The binder, a nanobody, covered a surface of a bacterial GIY-YIG domain-containing protein that ran from the edge of a β-sheet across neighboring helices, where aromatic side chains lay among charged ones.

Target sequence: MWFYVYILKLNNGKHYVGCTANLKERYSRHSKGHVPATRAHLPLKLIWCCSFPDRYKAYEFERYLKSGSGRAFAARHLYKAS

Starting nanobody: QVQLVESGGGLVQAGGSLRLSCAASGFIGDITMIAWFRRAPGKEREFVAAILIRDDTQFYTDSVKGRFTISRDHAKNTVSLQMNSLRPEDTAVYYCAAMVGKGGPLSSLTYWGQGTRVTVSA

In silico complex, binder last:
């Protein structure tokens, strides 16, 4: 079973990091304004994701990407790849 | 200093398999993550797969999950990318990257290999 960590770009220019077992459904809910954390900043766009075979490791990576060093890593290597 | 040498690239038909290897040498004790990136013609480099050295945690970009497997051979200091069910869109130069740092497994200090070309024909 796969667990996804994903990054959305919000209309306010900020990024949202999340974790889910069903990325297609979760992204649909974000896009429809059904997620309180992002509904005020529509439209939004899925700009990056990855898959983990282990739920706990996916949660750890989500937590990392929410940190200052994790945000810098993602910007440099994941969604603005060089 | 860390040196990375990729190998295993080549030409393969769609549906086929290739195994890439990344041999690391030099001051490898501070490496926290080894990752594969790829650059297709006319596109930006994108993340493919990574393995954390501390606990062998693996993660993948969505387009390759279930088809590609990253693994580490502790005895040979190599990281491999097994690529199965290859598609023409997997055609790219594949780069191995090693990340080194003091603040955790995902550092900003990165060493790159020169790349190995993978071509998947229809």
């Amino acid at each position: 079973m796969w667990f996804y960590v994903y990054i959305l770009k919000l209309n306010n220019g900020k990024h949202y990091v999340g974790c889910t077992a069903n990325l297609k459904e979760r992204y649909s809910r974000h896009s429809k304004g059904h997620v309180p954390a992002t509904r005020a900043h529509l439209p939004l766009k899925l700009i990056w994701c990855c898959s983990f075979p282990d739920r706990y490791k996916a949660y750890e990576f989500e937590r990392y990407l929410k940190s200052g060093s994790g945000r810098a890593f993602a910007a440099r290597h994941l969604y603005k790849a060089s | 200093q860390v040196q990375l040498v990729e190998s295993g690239g080549g030409l393969v038909q769609a549906g086929g398999s290739l195994r890439l290897s990344c041999a690391a040498s030099g001051f490898i004790g501070d490496i926290t993550m080894i990752a594969w990136f790829r650059r297709a013609p006319g596109k930006e480099r994108e993340f493919v797969a990574a393995i954390l050295i501390r606990d062998d945690t693996q993660f993948y970009t969505d387009s390759v999950k279930g088809r590609f497997t990253i693994s580490r051979d502790h005895a040979k200091n190599t990281v491999s990318l097994q690529m199965n069910s290859l598609r023409p869109e997997d055609t790219a130069v594949y780069y191995c990257a090693a990340m080194v740092g003091k603040g955790g497994p995902l550092s900003s200090l990165t060493y790159w290999g020169q790349g190995t070309r993978v071509t998947v024909s229809a």

All structures and binding effects here were predicted by computation, and none was measured. Each step was made on the best design so far, called the parent, and compared with it. Numbering is sequential along each chain and follows no antibody scheme, and residues belong to the binder unless marked as the target's.

## Step 1: Positions 59 and 108

Phe59Gln+Ser108Tyr was evaluated and predicted to bind more weakly than the parent. Phe59 in CDR2 had rested against target Cys50, Phe52 and Phe61, while Ser108 in CDR3 only grazed target Arg76. The variant could not be placed reliably. Polar glutamine probably suited that hydrophobic patch poorly, though the tyrosine may have contributed.

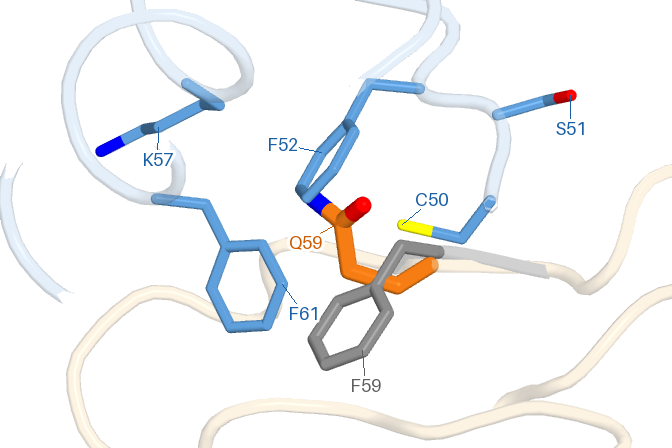
Phe59Gln overlaid on the parent's pose, with the old side chain gray, the new one orange, and target residues including Cys50, Phe52 and Phe61 blue. The close-ups each come from a single predicted structure, whose polar contacts are dashed; the text follows the consensus of the predictions, so the two can differ.

## Step 2: Positions 55, 57 and 108

Asp55Glu+Thr57Gln+Ser108Gln seemed to leave predicted affinity lower. Asp55 had formed a salt bridge with target Lys57, and Thr57 had lain against target Phe52 and Lys57. No dependable pose emerged, but the longer side chains may have fitted this part of CDR2 less well.

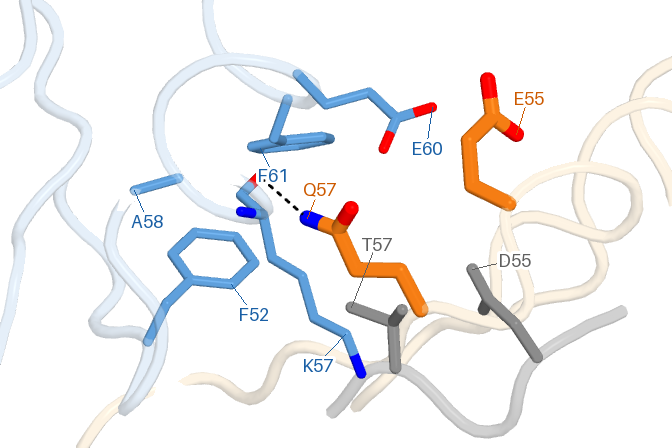
Asp55Glu+Thr57Gln beside target Phe52, Lys57 and Glu60.

## Step 3: Positions 55, 99 and 106

Modelled binding by the Asp55Trp+Met99Trp+Leu106Phe variant trailed the parent's. It gave up the charge that paired with target Lys57 and put a large ring where Met99 had met target Phe73. Leu106 had no lasting contact. With the new pose uncertain, no single substitution could be blamed.

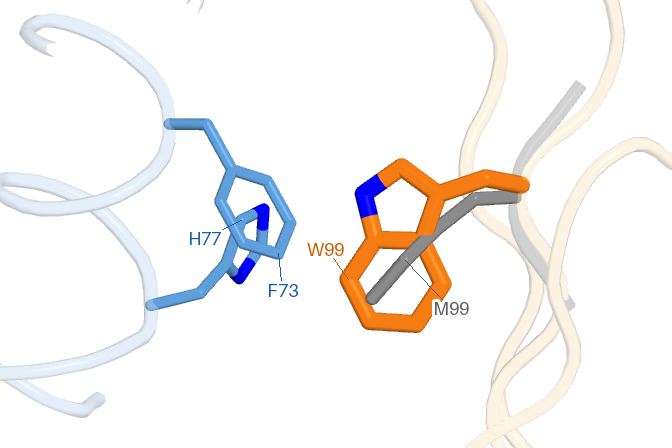
Met99Trp overlaid on the parent's pose, near target Phe73 and His77.

## Step 4: Position 106

The Leu106Gly variant showed poorer predicted binding. Contacts did not explain this, since leucine had no steady partner on the target and the variant's pose was unresolved. Leucine may have supported the shape of CDR3.

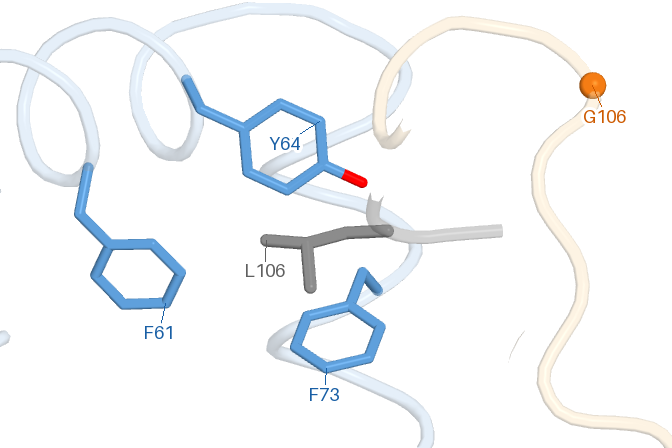
Leu106Gly overlaid on the parent's pose, with target Phe61, Tyr64 and Phe73.

## Step 5: Positions 55 and 108

With Asp55Leu+Ser108Gly, computed affinity fell. No reliable pose was found, but leucine could not have kept the salt bridge to target Lys57. That loss perhaps outweighed any relief from repulsion by nearby target Glu60, although the glycine's effect was not separated.

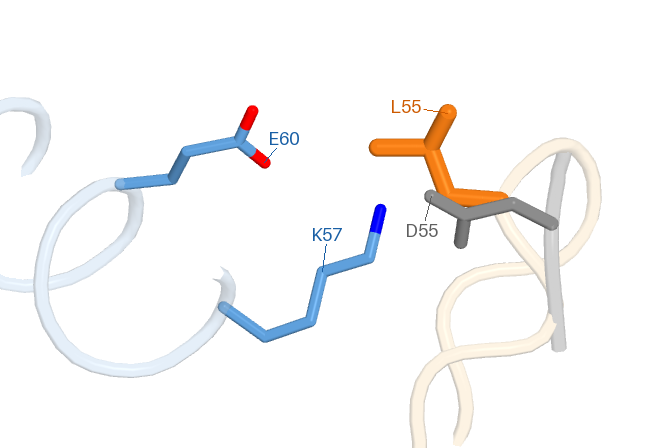
Asp55Leu overlaid on the parent's pose, near target Lys57 and Glu60.

## Step 6: Position 99

Met99Tyr was tried and predicted to bind more weakly than the parent. Methionine had nestled against target Phe73, whereas the variant had no trustworthy placement. A flexible chain probably fitted better than a rigid ring, consistent with the tryptophan variant in step 3.

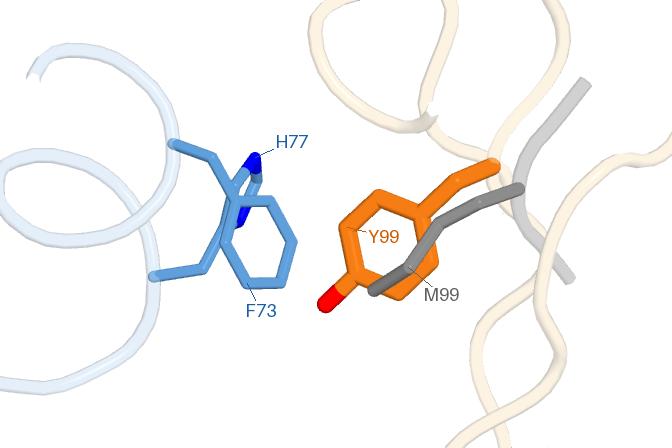
Met99Tyr beside target Phe73 and His77.

## Step 7: Positions 32, 58 and 108

Thr32Phe+Gln58Gly+Ser108Gly appeared to leave predicted affinity higher, and this variant became the parent. In CDR1, Phe32 reached target Tyr64, where threonine had made no steady contact. Gly58, like glutamine, only skimmed the target. The Gly108 backbone hydrogen-bonded to target Arg76, while Asp62 lost its bond to target Ser51. Aromatic packing and backbone freedom were both plausible contributors.

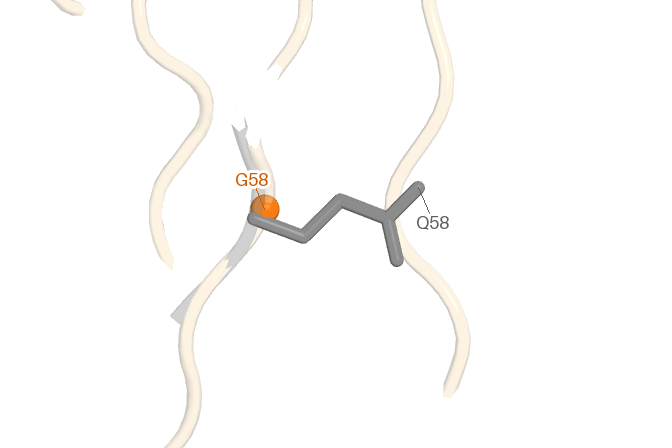
Gln58Gly, with no target residue close enough to draw.

## Step 8: Position 54

Predicted binding by the Arg54Thr variant fell far behind the parent's. Arg54 had formed a salt bridge with target Glu60, which short, neutral threonine could not replace, and the variant's pose was uncertain. The positive charge may also have offset the repulsion between Asp55 and that glutamate.

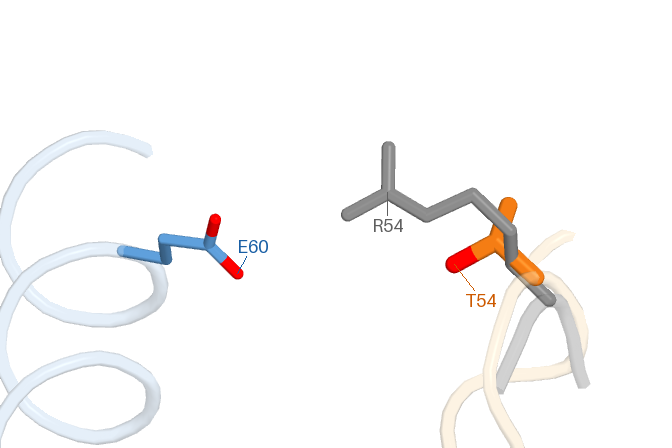
Arg54Thr beside target Glu60.

## Step 9: Position 110

The Thr110Asn variant showed better modelled binding and was carried forward. Threonine had touched and hydrogen-bonded to target His77; asparagine bonded to target Arg76 instead. Nearby, the Ser107 backbone took over Gly108's bond to target Arg76, and Leu109 gained packing against target Phe73 and a backbone bond to target His77. This resettling of CDR3 apparently outweighed losses that included the Arg54 salt bridge, so that bridge alone may not explain step 8.

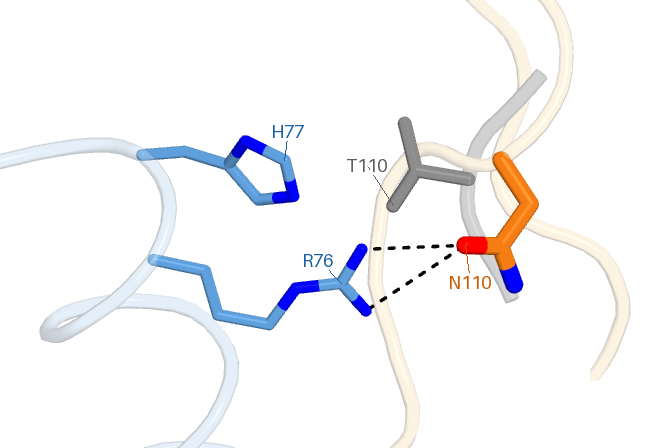
Thr110Asn beside target Arg76 and His77.

## Step 10: Positions 108 to 110

With Gly108Ser+Leu109Val+Asn110Thr, predicted affinity fell sharply. Thr110 returned from target Arg76 to His77, and Ser108 made only glancing contact. The shorter Val109 lost leucine's hold on target Phe73 and His77, and Ser107 lost its backbone bond. Together, the substitutions probably loosened CDR3 from the helix.

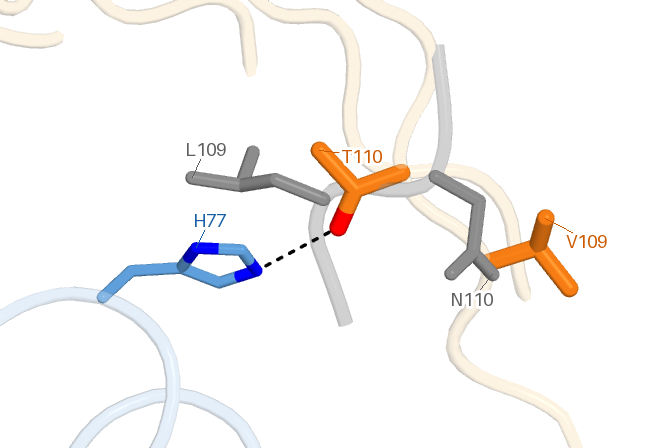
Leu109Val+Asn110Thr near target His77, with the parent overlaid on the new pose.

## Step 11: Positions 33 and 110

Met33Phe+Asn110Glu was evaluated and predicted to bind far more strongly than the parent, which it replaced. Met33 had touched target Phe73, whereas Phe33 lay against target Phe61, Tyr64 and Phe73. Glu110 formed a salt bridge with target Arg76 while touching and hydrogen-bonding to target His77.

The pose shifted, bringing Phe32 to target Glu60, Phe37 to target Phe73 and Arg45 to target His77, at the cost of some CDR2 and CDR3 contacts. A ring among aromatics and an acid beside arginine both made chemical sense, but their shares of the gain were not separated.

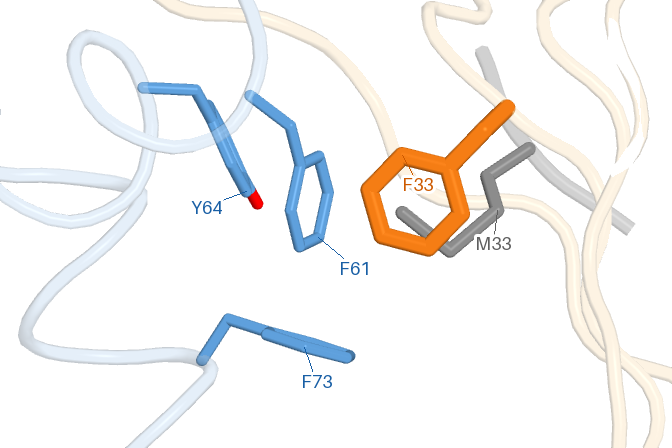
Met33Phe beside target Phe61, Tyr64 and Phe73.

## Step 12: Position 102

Lys102Arg seemed to leave computed affinity about where it was, and was not kept. Lysine had brushed target Ser67 and Ser69, while arginine approached the like-charged target Arg63. This peripheral position apparently tolerated either basic side chain.

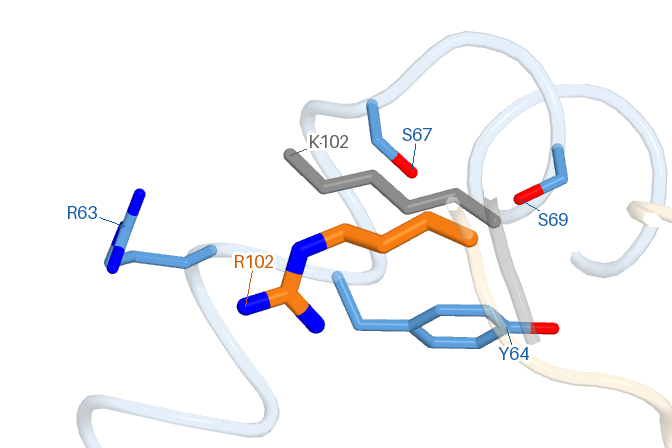
Lys102Arg near target Arg63, Ser67 and Ser69.

## Step 13: Positions 52 and 102

Modelled binding by the Leu52Arg+Lys102Arg variant trailed the parent's by a wide margin. Leu52 had leaned on target Lys57. Arg52 gained a salt bridge to target Glu60 but set a positive charge beside that lysine, and contacts elsewhere were lost. Arg102 made a backbone hydrogen bond with target Ser69. Since Lys102Arg alone was neutral, Arg52 was the likelier cause.

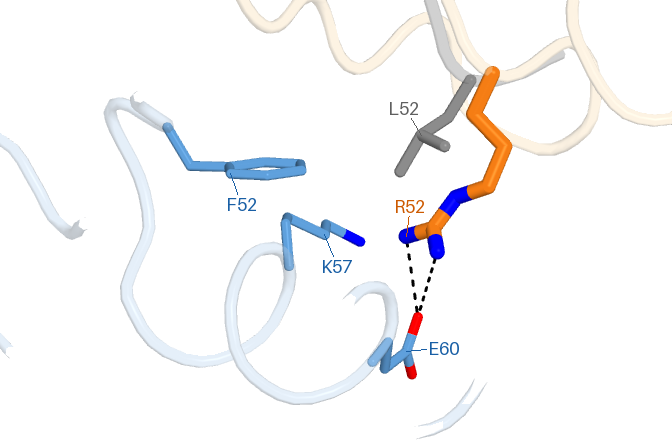
Leu52Arg beside target Phe52, Lys57 and Glu60.

## Step 14: Positions 52 and 57

The Leu52Phe+Thr57Phe variant showed much poorer predicted binding. Both rings kept their predecessors' contacts, with position 52 adding target Phe52 and Phe61 and position 57 adding target Asp54. However, Asp55 lost its packing against target Lys57, and Lys65 its hydrogen bond to target Ser51. The added bulk may have displaced its neighbors.

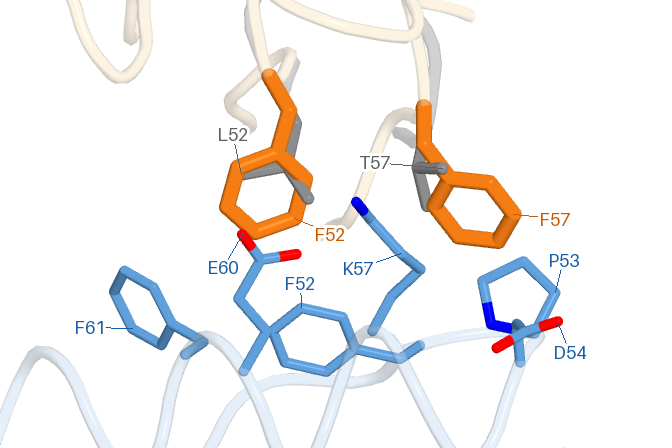
Leu52Phe+Thr57Phe near target Phe52, Pro53, Asp54, Lys57 and Phe61.

## Step 15: Position 110

With Glu110Gly, computed affinity dropped steeply. Glycine kept none of glutamate's interactions with target Arg76 and His77, and the distant bonds from Asp62 and Lys65 to target Ser51 also disappeared. This single substitution suggested that Glu110 helped anchor the whole pose.

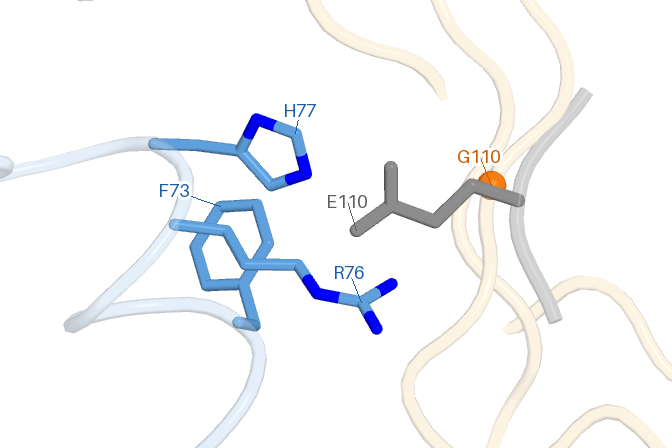
Glu110Gly beside target Phe73, Arg76 and His77.

## Step 16: Position 58

Gly58Trp was tried and predicted to bind far more weakly than the parent. Glycine had scarcely met target Pro53. Tryptophan covered target Trp2 and Pro53, but Leu52 and Asp55 lost their packing against target Lys57, as did Thr57 against target Pro53. The ring perhaps levered CDR2 out of place.

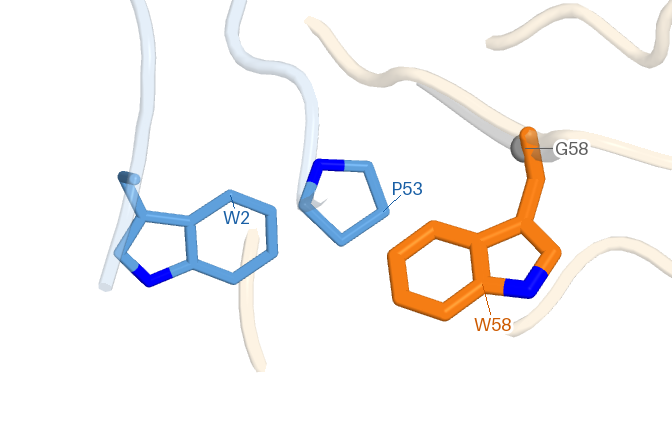
Gly58Trp beside target Trp2 and Pro53.

## Step 17: Position 58 again

Gly58Arg appeared to leave predicted affinity much lower. Arginine merely grazed target Ser51, Phe52 and Pro53, and Leu52 and Asp55 again lost their packing against target Lys57. Similar losses from such different side chains hinted that glycine's small size or backbone freedom mattered.

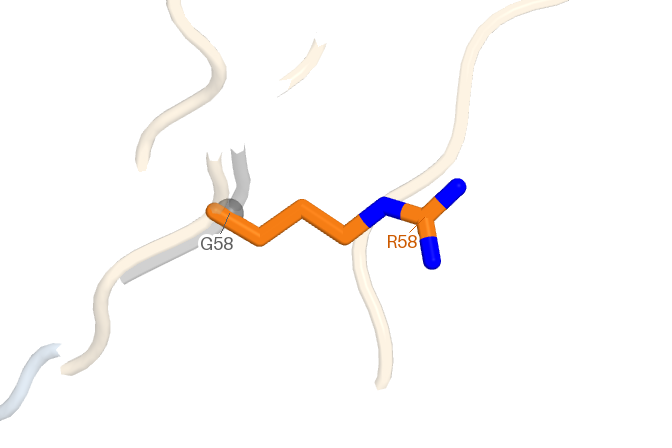
Gly58Arg, with no target residue near enough to show.

## Step 18: Positions 32, 102 and 110

Modelled binding by the Phe32Leu+Lys102Arg+Glu110Thr variant fell far short of the parent's. Leu32 still touched target Tyr64 but lost target Glu60, and Arg102 had no lasting contact. Thr110 rested against target His77 without glutamate's hydrogen bond or salt bridge. Step 15 made the missing glutamate a likely cause, though losing the ring may also have mattered.

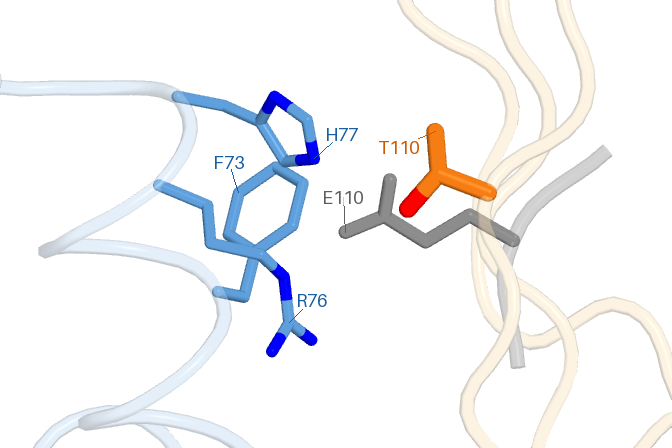
Glu110Thr beside target Phe73, Arg76 and His77.

## The resulting design

The best design overall came from step 11. It differed from the start by Thr32Phe+Met33Phe+Gln58Gly+Ser108Gly+Thr110Glu and was predicted to bind far more strongly, with a confidently modelled interface.

Final nanobody: QVQLVESGGGLVQAGGSLRLSCAASGFIGDIFFIAWFRRAPGKEREFVAAILIRDDTGFYTDSVKGRFTISRDHAKNTVSLQMNSLRPEDTAVYYCAAMVGKGGPLSGLEYWGQGTRVTVSA

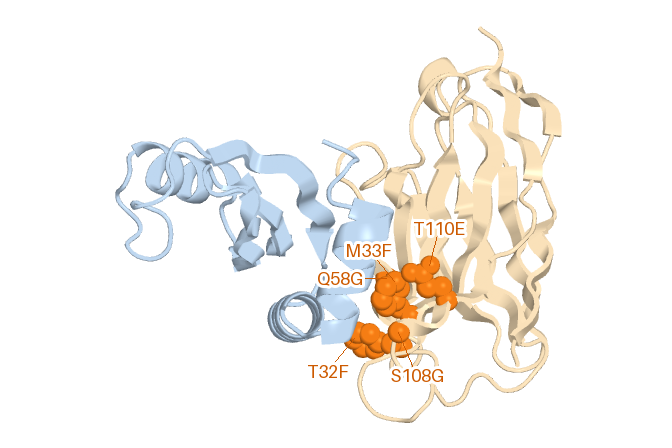
The final complex, with the target pale blue, the binder pale orange, and side chains that differ from the start as orange spheres.

Against the target's helices, the predictions favored aromatic rings at binder positions 32 and 33 over target Phe61, Tyr64 and Phe73, though neither ring was tested alone. They also favored flexible methionine at 99 and glutamate at 110, facing target Arg76 and His77, with glycine at 108 offering a backbone bond. Toward the sheet, the best design retained hydrophobic Phe59, hydrogen bonds from Tyr60, Asp62 and Lys65 to target Ser51, and modestly sized Leu52, Thr57 and acidic Asp55 around target Lys57.

The predictions disfavored rings at 99, large side chains at 58, positive charge at 52, added bulk at 52 and 57 together, and the loss of Arg54, Leu106 or Glu110. New contacts in CDR2 brought no predicted benefit when they came at the expense of existing ones.